The target is a response regulator from Paenibacillus, possibly a single domain of it: MEAGIHREFPTMSKKINENINVALVDRDSEWCCRFAKLLETETDIHLINTSATKEEAVRASLQLDVDVVVVNATLQPSGCDGLDATKDILAKKDVPVITVASSADPEVIVEAITVGAVNFISKADM

The starting binder is a 76-residue minibinder: QKYELSEEDKKILLKNFEKYYDYYEKYFEENKEEYEGLTKEEKLEVLLNRMGPGAFQKWFRVFKIFVEEIFEEAEQ

Backbone model:
Amino acid sequence: MEAGIHREFPTMSKKINENINVALVDRDSEWCCRFAKLLETETDIHLINTSATKEEAVRASLQLDVDVVVVNATLQPSGCDGLDATKDILAKKDVPVITVASSADPEVIVEAITVGAVNFISKADM
Amino acid sequence: QKYELSEEDKKILLKNFEKYYDYYEKYFEENKEEYEGLTKEEKLEVLLNRMGPGAFQKWFRVFKIFVEEIFEEAEQ
């Protein structure tokens, strides 16, 4: 029976000494610089790519050893957005995705979770 | 050696999830067969377990950076 069945939080391992490679998909170069600076405090986390378009993001995710993708849900005002990039990446590679957006819109969040993104963070709160 | 998330780490995950919970509710309504009857914590557990074992740990290292930045600013 699925009803009433609990899930546990995932476990952690102390043996992980691996570098963590991050790809960022965002057009806002100033925010990208702030994000890169945040990561500098972690010696084992590396921002190895920043992409401004869906095509660049998909190519980088497939060609590079990316462990986590951070995606801006709204890459372009004219209708090509980070959710399309997320869908295309996850169709080809099993990688966790963190979705960020400038403003919270339930339709954006529903689509992000539906296409396989793990979580949502508002850039307005950053 | 594996270990469970600390209570502090669980609170970090839950605090962010609760902050945006109203935005997730439509997703849970559209997927009732999977989420009906679950608490907020249980819903988050289901979502997080969509990641593979090693993927979650790497994801969480990056996620914490965002959350700590957000909550540090809010408390000032």
């Amino acid at each position: 029976m699925e009803a009433g069945i609990h899930r546990e939080f995932p476990t952690m391992s102390k043996k992980i000494n691996e570098n963590i490679n991050v790809a960022l998909v965002d057009r806002d170069s100033e925010w990208c610089c702030r994000f890169a600076k945040l990561l500098e405090t972690e010696t084992d986390i590396h921002l190895i790519n920043t992409s401004a378009t869906k095509e660049e993001a998909v190519r980088a995710s497939l060609q590079l050893d990316v462990d986590v993708v951070v995606v801006n849900a709204t890459l372009q005002p004219s209708g090509c957005d980070g959710l399309d990039a997320t869908k295309d990446i996850l169709a080809k590679k099993d990688v966790p995705v963190i979705t960020v957006a400038s403003s919270a819109d339930p339709e954006v969040i529903v689509e992000a979770i539906t296409v396989g993104a793990v979580n949502f963070i508002s850039k307005a709160d950053m | 050696q594996k270990y469970e998330l600390s209570e502090e780490d669980k609170k970090i995950l839950l605090k962010n999830f609760e902050k945006y919970y109203d935005y997730y509710e439509k997703y849970f309504e559209e997927n009732k067969e999977e989420y009906e009857g679950l608490t907020k914590e249980e819903k988050l557990e289901v979502l997080l377990n969509r990641m593979g074992p090693g993927a979650f740990q790497k994801w969480f290292r990056v996620f914490k950076i965002f959350v700590e930045e957000i909550f540090e600013e809010a408390e000032q």

The binder's first helix lies near the target's I109, V110 and F120. Its third helix covers a hydrophobic surface including the target's F35, V68, I98 and I121, bordered by acidic residues. Its N-terminus and second helix meet the target's N-terminal stretch around F9.

All structures and binding changes here are computed, and none is confirmed by measurement. Every mutation is in the binder, and each variant is built on the running best.

## A55R and E69K

In the third helix, A55 touches the target's P96, and E69 its L38. Would A55R with E69K be expected to raise or lower binding? Neither, most likely, and the starting design stays.

R55 adds a salt bridge to the target's D94, while K69 still touches L38. An exposed charge pair may gain little over contact with water.

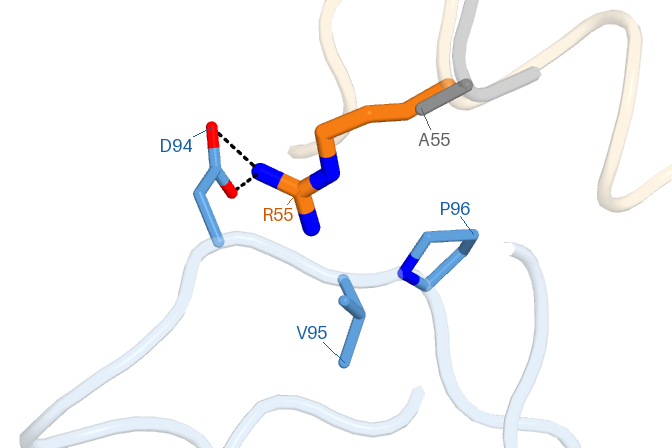
A55R beside the target's D94, V95 and P96, with the old side chain gray, the new one orange and target residues blue. Only one of the repeated predictions is pictured each time, with dashes for its possible hydrogen bonds; the text counts only contacts that most of the models share.

## Y23R

In the first helix, Y23 rests against the target's I109 and F120. Does predicted binding fall after Y23R? No, it stays about level, and the mutation is not kept.

Arginine gives up F120 but keeps I109, reaches the target's P106 and hydrogen-bonds to its A104 backbone. This position seems not to need an aromatic ring.

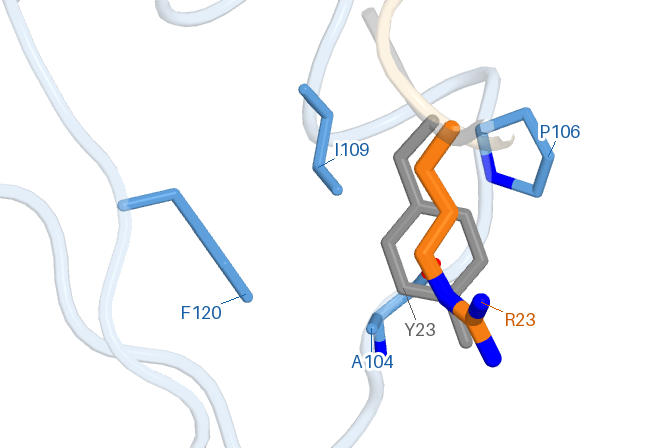
Y23R with the target's A104, P106, I109 and F120.

## L44I

Consider L44I in the second helix, where leucine touches the target's F9. Does it raise, lower or preserve predicted binding? It raises it, and this variant becomes the running best.

Isoleucine makes no lasting contact, and the binder's Q1 and Y3 lose backbone hydrogen bonds to the target. Meanwhile, the binder's Y27 reaches the target's T114, and E69 its M126. These contacts do not clearly explain the gain, which may be indirect.

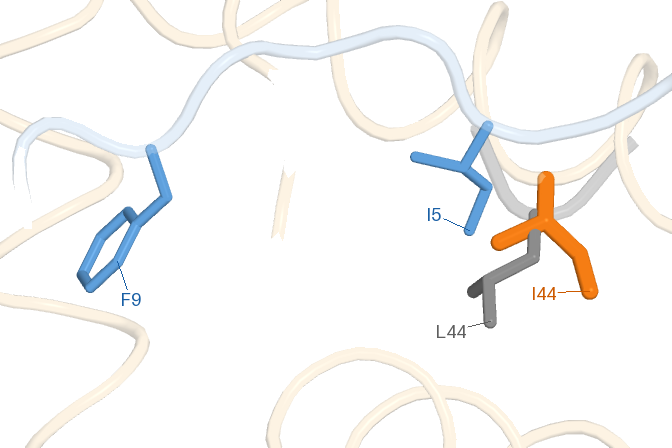
L44I with the target's I5 and F9.

## M51T and E69I

M51, in the loop before the third helix, lies against the target's P96 and V118, while E69 touches its L38 and M126. Which way would M51T with E69I be expected to move binding? Sharply down, so both are dropped.

Threonine only grazes V118, and isoleucine keeps just L38. Losing methionine's long hydrophobic reach is a plausible cause, though the mutations are not tested separately.

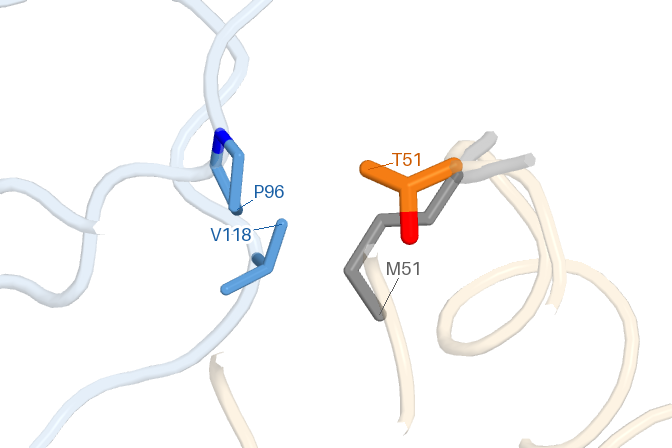
M51T with the target's P96 and V118.

## L47D and E69H

L47, in the second helix, brushes the target's I113, and E69 still touches its L38 and M126. After L47D and E69H, does predicted binding go down? Yes, and neither is kept.

The binder settles differently, H69 lacks the M126 contact, and the binder's R50 loses its hydrogen bond to the target's I113 backbone. D47 finds no partner. A charge may be unwelcome near this hydrophobic surface, but either mutation could be responsible.

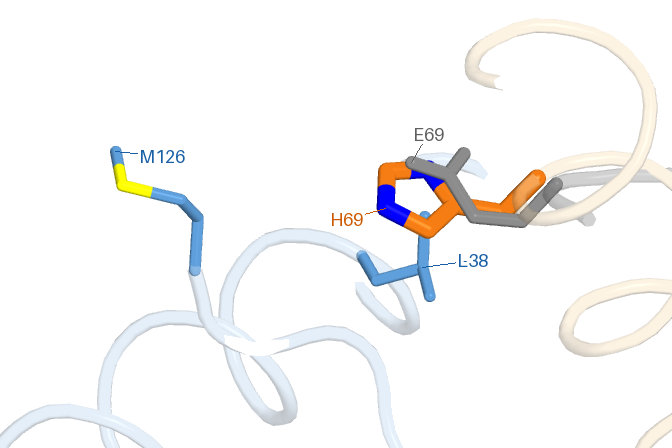
E69H with the target's L38 and M126.

## F66L

Consider F66L in the third helix, where phenylalanine sits among the target's F35, I121 and M126. Is predicted binding raised, lowered or preserved? Lowered, so F66 stays.

Leucine keeps F35 and I121 and touches the target's W31, but misses M126. The smaller side chain probably fills this hydrophobic pocket less completely.

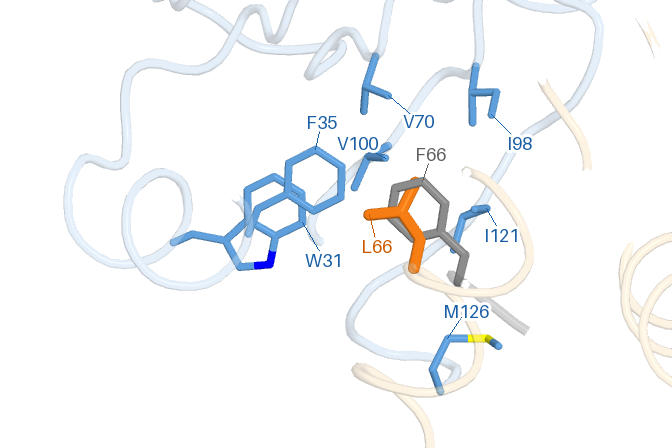
F66L among the target's W31, F35, V70, I98, V100, I121 and M126.

## F17L and E42V

F17, in the first helix, only skims the target's N119, and the binder's E42, in the second, skims its G4. Would F17L with E42V be expected to help or hurt binding? Hurt it badly, and both are discarded.

Neither new side chain holds a contact. So small a change at the interface does not explain the drop. The binder's own fold may be affected.

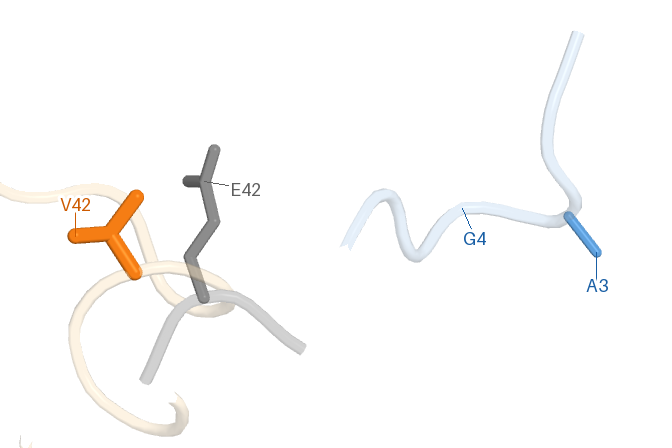
E42V near the target's A3 and G4.

## Y24A and L47Y

Y24, in the first helix, lies against the target's I113 and F120, while L47 brushes I113. Does predicted binding fall after Y24A and L47Y? It does, and the running best stands.

Y47 now leans on I113, but A24 hardly reaches it and loses F120. The new ring may fail to replace the old one, although the two effects cannot be separated.

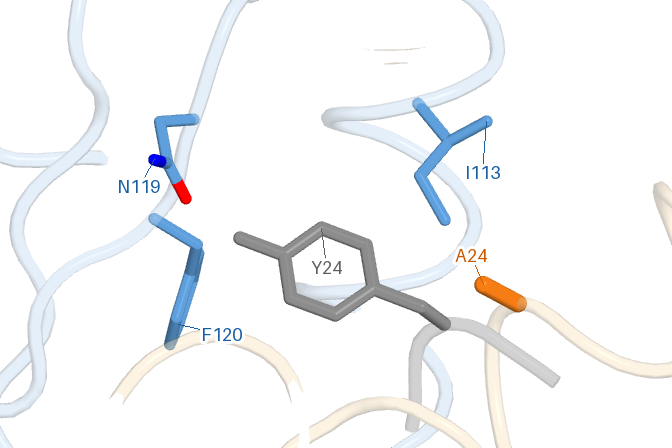
Y24A with the target's I113, N119 and F120.

## F66M

Consider F66M, again in the pocket formed by the target's F35, I121 and M126. What happens to predicted binding? It falls, and F66 stays.

The binder repositions, and methionine touches the target's F35, V70 and I121. Like leucine, it misses M126. Together, these variants suggest that the pocket prefers a broad, rigid ring to an aliphatic chain.

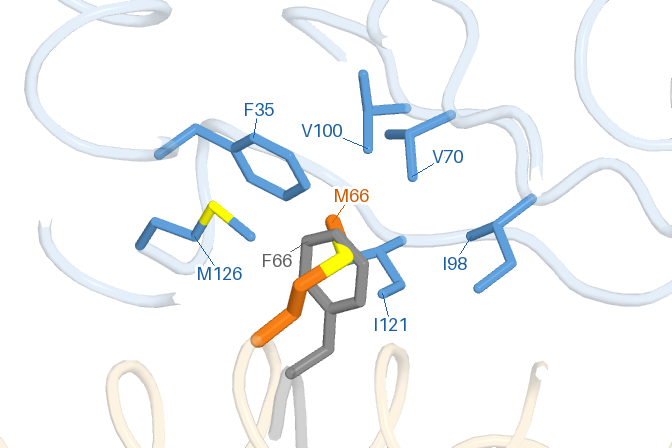
F66M among the target's F35, V70, I98, V100, I121 and M126.

## F17M and Y20R

In the first helix, F17 skims the target's N119, while Y20 covers its F120 and S122 and hydrogen-bonds to its D125. Would F17M with Y20R be expected to raise or lower binding? Lower it, so neither is carried forward.

The binder shifts and M17 makes no lasting contact. R20 forms a salt bridge with D125 but leaves F120 and S122. The charge pair may be a poor trade for aromatic packing, though F17M could contribute.

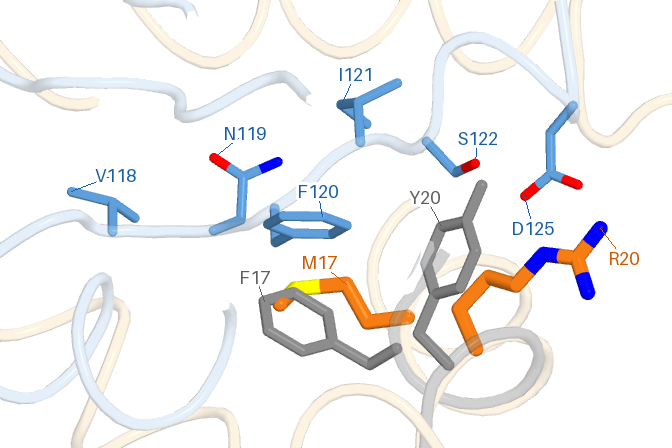
Y20R and F17M with the target's V118, N119, F120, I121, S122 and D125.

## L13Q, N16D, Y27R and R61H

In the first helix, L13 has no regular partner, N16 grazes the target's N119, and Y27 covers its V110, I113 and T114. R61, in the third, touches the target's I20 and I45 and forms salt bridges with its E42 and D44. After L13Q, N16D, Y27R and R61H, does predicted binding go down? Yes, steeply, and all are dropped.

The binder can no longer be placed reliably, so new contacts are unknown. Losing the ring at 27 or the charge at 61 might matter, but no mutation can be singled out.

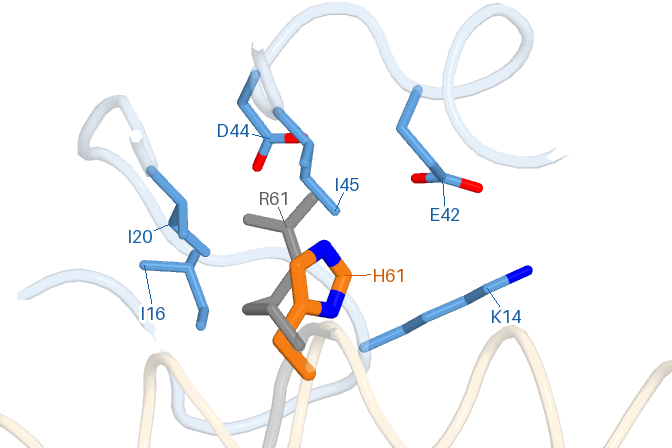
R61H with the target's K14, I16, I20, E42, D44 and I45.

## K26L and E73K

Consider K26L with E73K. K26, in the first helix, touches the target's P106 and V110, while E73, late in the third, has no lasting contact. Is predicted binding raised, lowered or preserved? Raised, and both join the running best.

L26 sits against V110, a suitably nonpolar partner. K73 touches the target's M126 and hydrogen-bonds to its backbone. Lysine probably suits the vicinity of the target's acidic D125 better than glutamate, but either mutation could supply the gain.

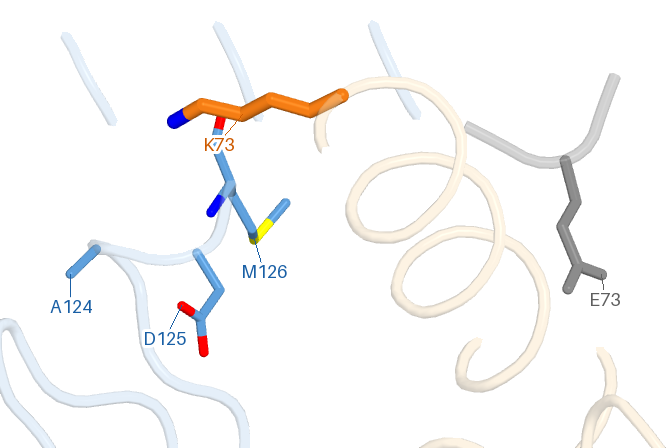
E73K with the target's A124, D125 and M126, the old binder laid onto the new pose.

## Y20W, Y23P, V62I and E69A

Y20 covers the target's F120 and S122, with hydrogen bonds to S122 and D125, and Y23 meets its A104, P106 and I109. In the third helix, V62 touches the target's V68 and I98, and E69 its L38 and M126. Which way would Y20W, Y23P, V62I and E69A be expected to move binding? Up, and all are carried forward.

W20 keeps the D125 bond and extends to A104. I62 adds the target's V22 and I45. The smaller P23 retains P106 and I109, and A69 retains L38. Fuller packing at 20 and 62 is a plausible reason, but the credit belongs to the set.

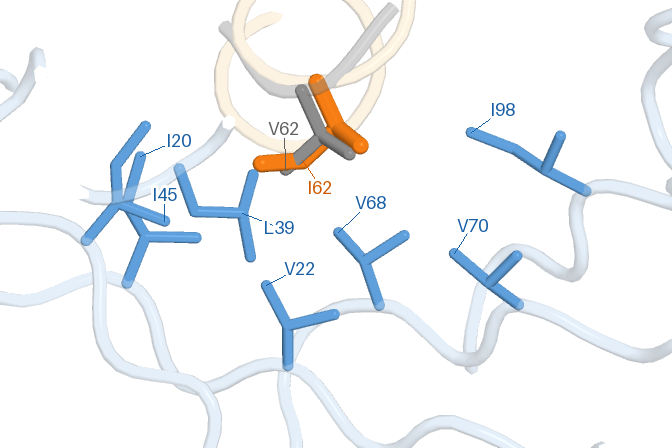
V62I among the target's I20, V22, L39, I45, V68, V70 and I98.

## W20Y and W59Y

W20 covers the target's A104, F120 and S122 and bonds to its D125. W59, in the third helix, spans the target's P96, I98, V118 and N119, hydrogen-bonding to N119. After W20Y and W59Y, does predicted binding fall? Yes, so both tryptophans stay.

The tyrosines keep all these partners, and Y20 even gains some, so the contacts do not explain the loss. Tryptophan's larger ring may fit more snugly at one or both positions.

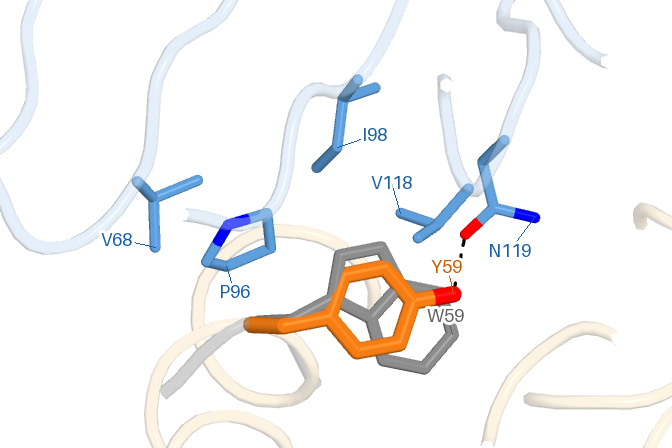
W59Y with the target's V68, P96, I98, V118 and N119.

## F17W, P23Y, I62R and F66I

Consider F17W, P23Y, I62R and F66I together. F17 touches the target's N119, and P23 its P106 and I109. I62 and F66 fill the hydrophobic surface around the target's I98. What happens to predicted binding? It drops sharply, and none is kept.

No trustworthy binding arrangement emerges. Burying arginine at 62 is probably costly, and losing the ring at 66 fits the earlier results, but neither is isolated here.

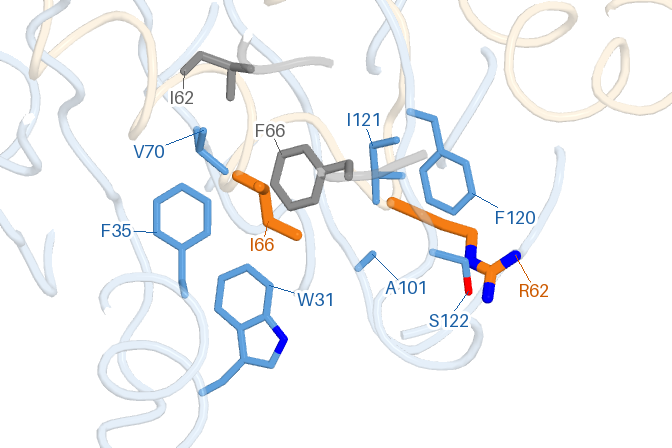
F66I and I62R with the target's W31, F35, V70, A101, F120, I121 and S122, the variant laid onto the earlier design's pose.

## W59A

W59 spans the target's P96, I98, V118 and N119. Would W59A be expected to raise or lower binding? Lower it greatly, and W59 stays.

Alanine reaches only P96 and cannot make the N119 hydrogen bond. With nothing else mutated, this strongly suggests that tryptophan is an anchor.

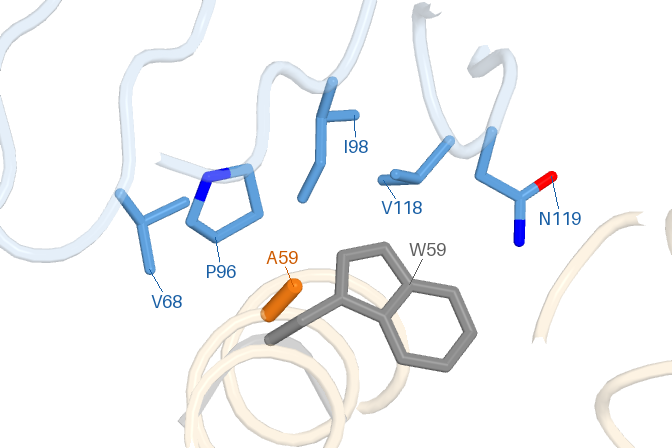
W59A with the target's V68, P96, I98, V118 and N119.

## R50K, R61W, F63L and I70R

R50, in the second helix, hydrogen-bonds to the backbone of the target's I113 and A117. In the third, R61 pairs with the target's E42 and D44, F63 touches its N119 and I121, and I70 its D125 and M126. After R50K, R61W, F63L and I70R, does predicted binding go down? Yes, by a wide margin, and the running best stands.

The binder's placement becomes too uncertain to read. Tryptophan cannot replace R61's salt bridges, but any of these mutations could contribute.

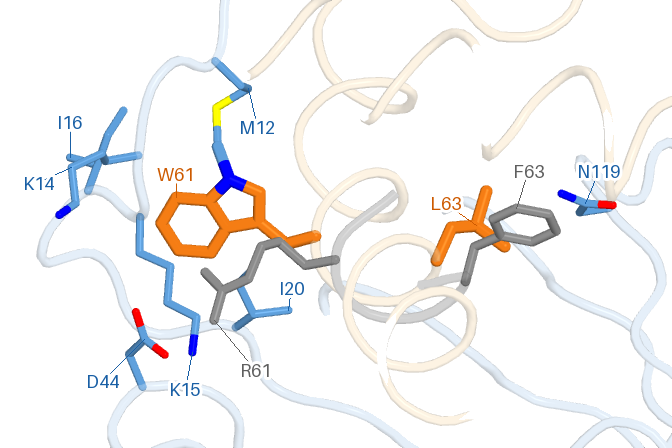
R61W and F63L with the target's M12, K14, K15, I16, I20, D44 and N119.

## What this target wants

The best design carries Y20W, Y23P, K26L, L44I, V62I, E69A and E73K. Its modelled interface is confident, and it is predicted to bind far better than the start.

Its sequence is: QKYELSEEDKKILLKNFEKWYDPYELYFEENKEEYEGLTKEEKIEVLLNRMGPGAFQKWFRIFKIFVEAIFEKAEQ

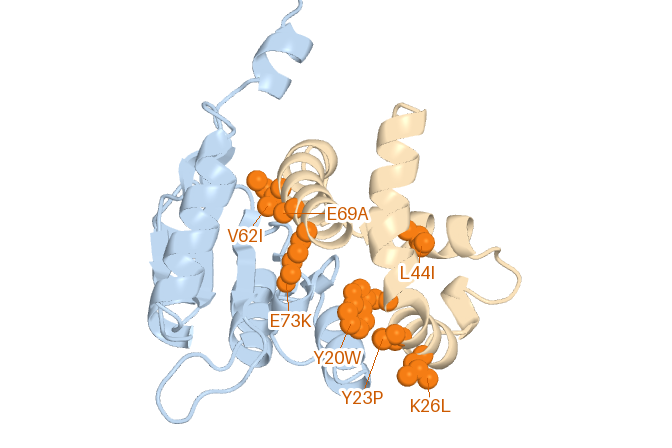
The whole final complex, with the target pale blue, the binder pale orange and side chains that differ from the start as orange spheres.

The predictions favor large aromatic side chains on the binder's third helix, most clearly W59 over the target's P96, I98 and V118, and F66 in the pocket by its F35 and I121. Isoleucine at 44 is also favored on its own, for unclear reasons.

Evidence from combined mutations is less certain. It favors hydrophobic M51 and I62 near those anchors, aromatic W20, Y24 and Y27 along the target's F120 and I113, and L26 against its V110. It also favors positive charge at the acidic edges, with R61 facing the target's E42 and D44, and K73 by its C-terminus. Binder positions 23 and 69 appear more tolerant.

The predictions argue against shrinking the aromatic anchors and, more tentatively, against putting charges into hydrophobic contacts or trading packing for a salt bridge.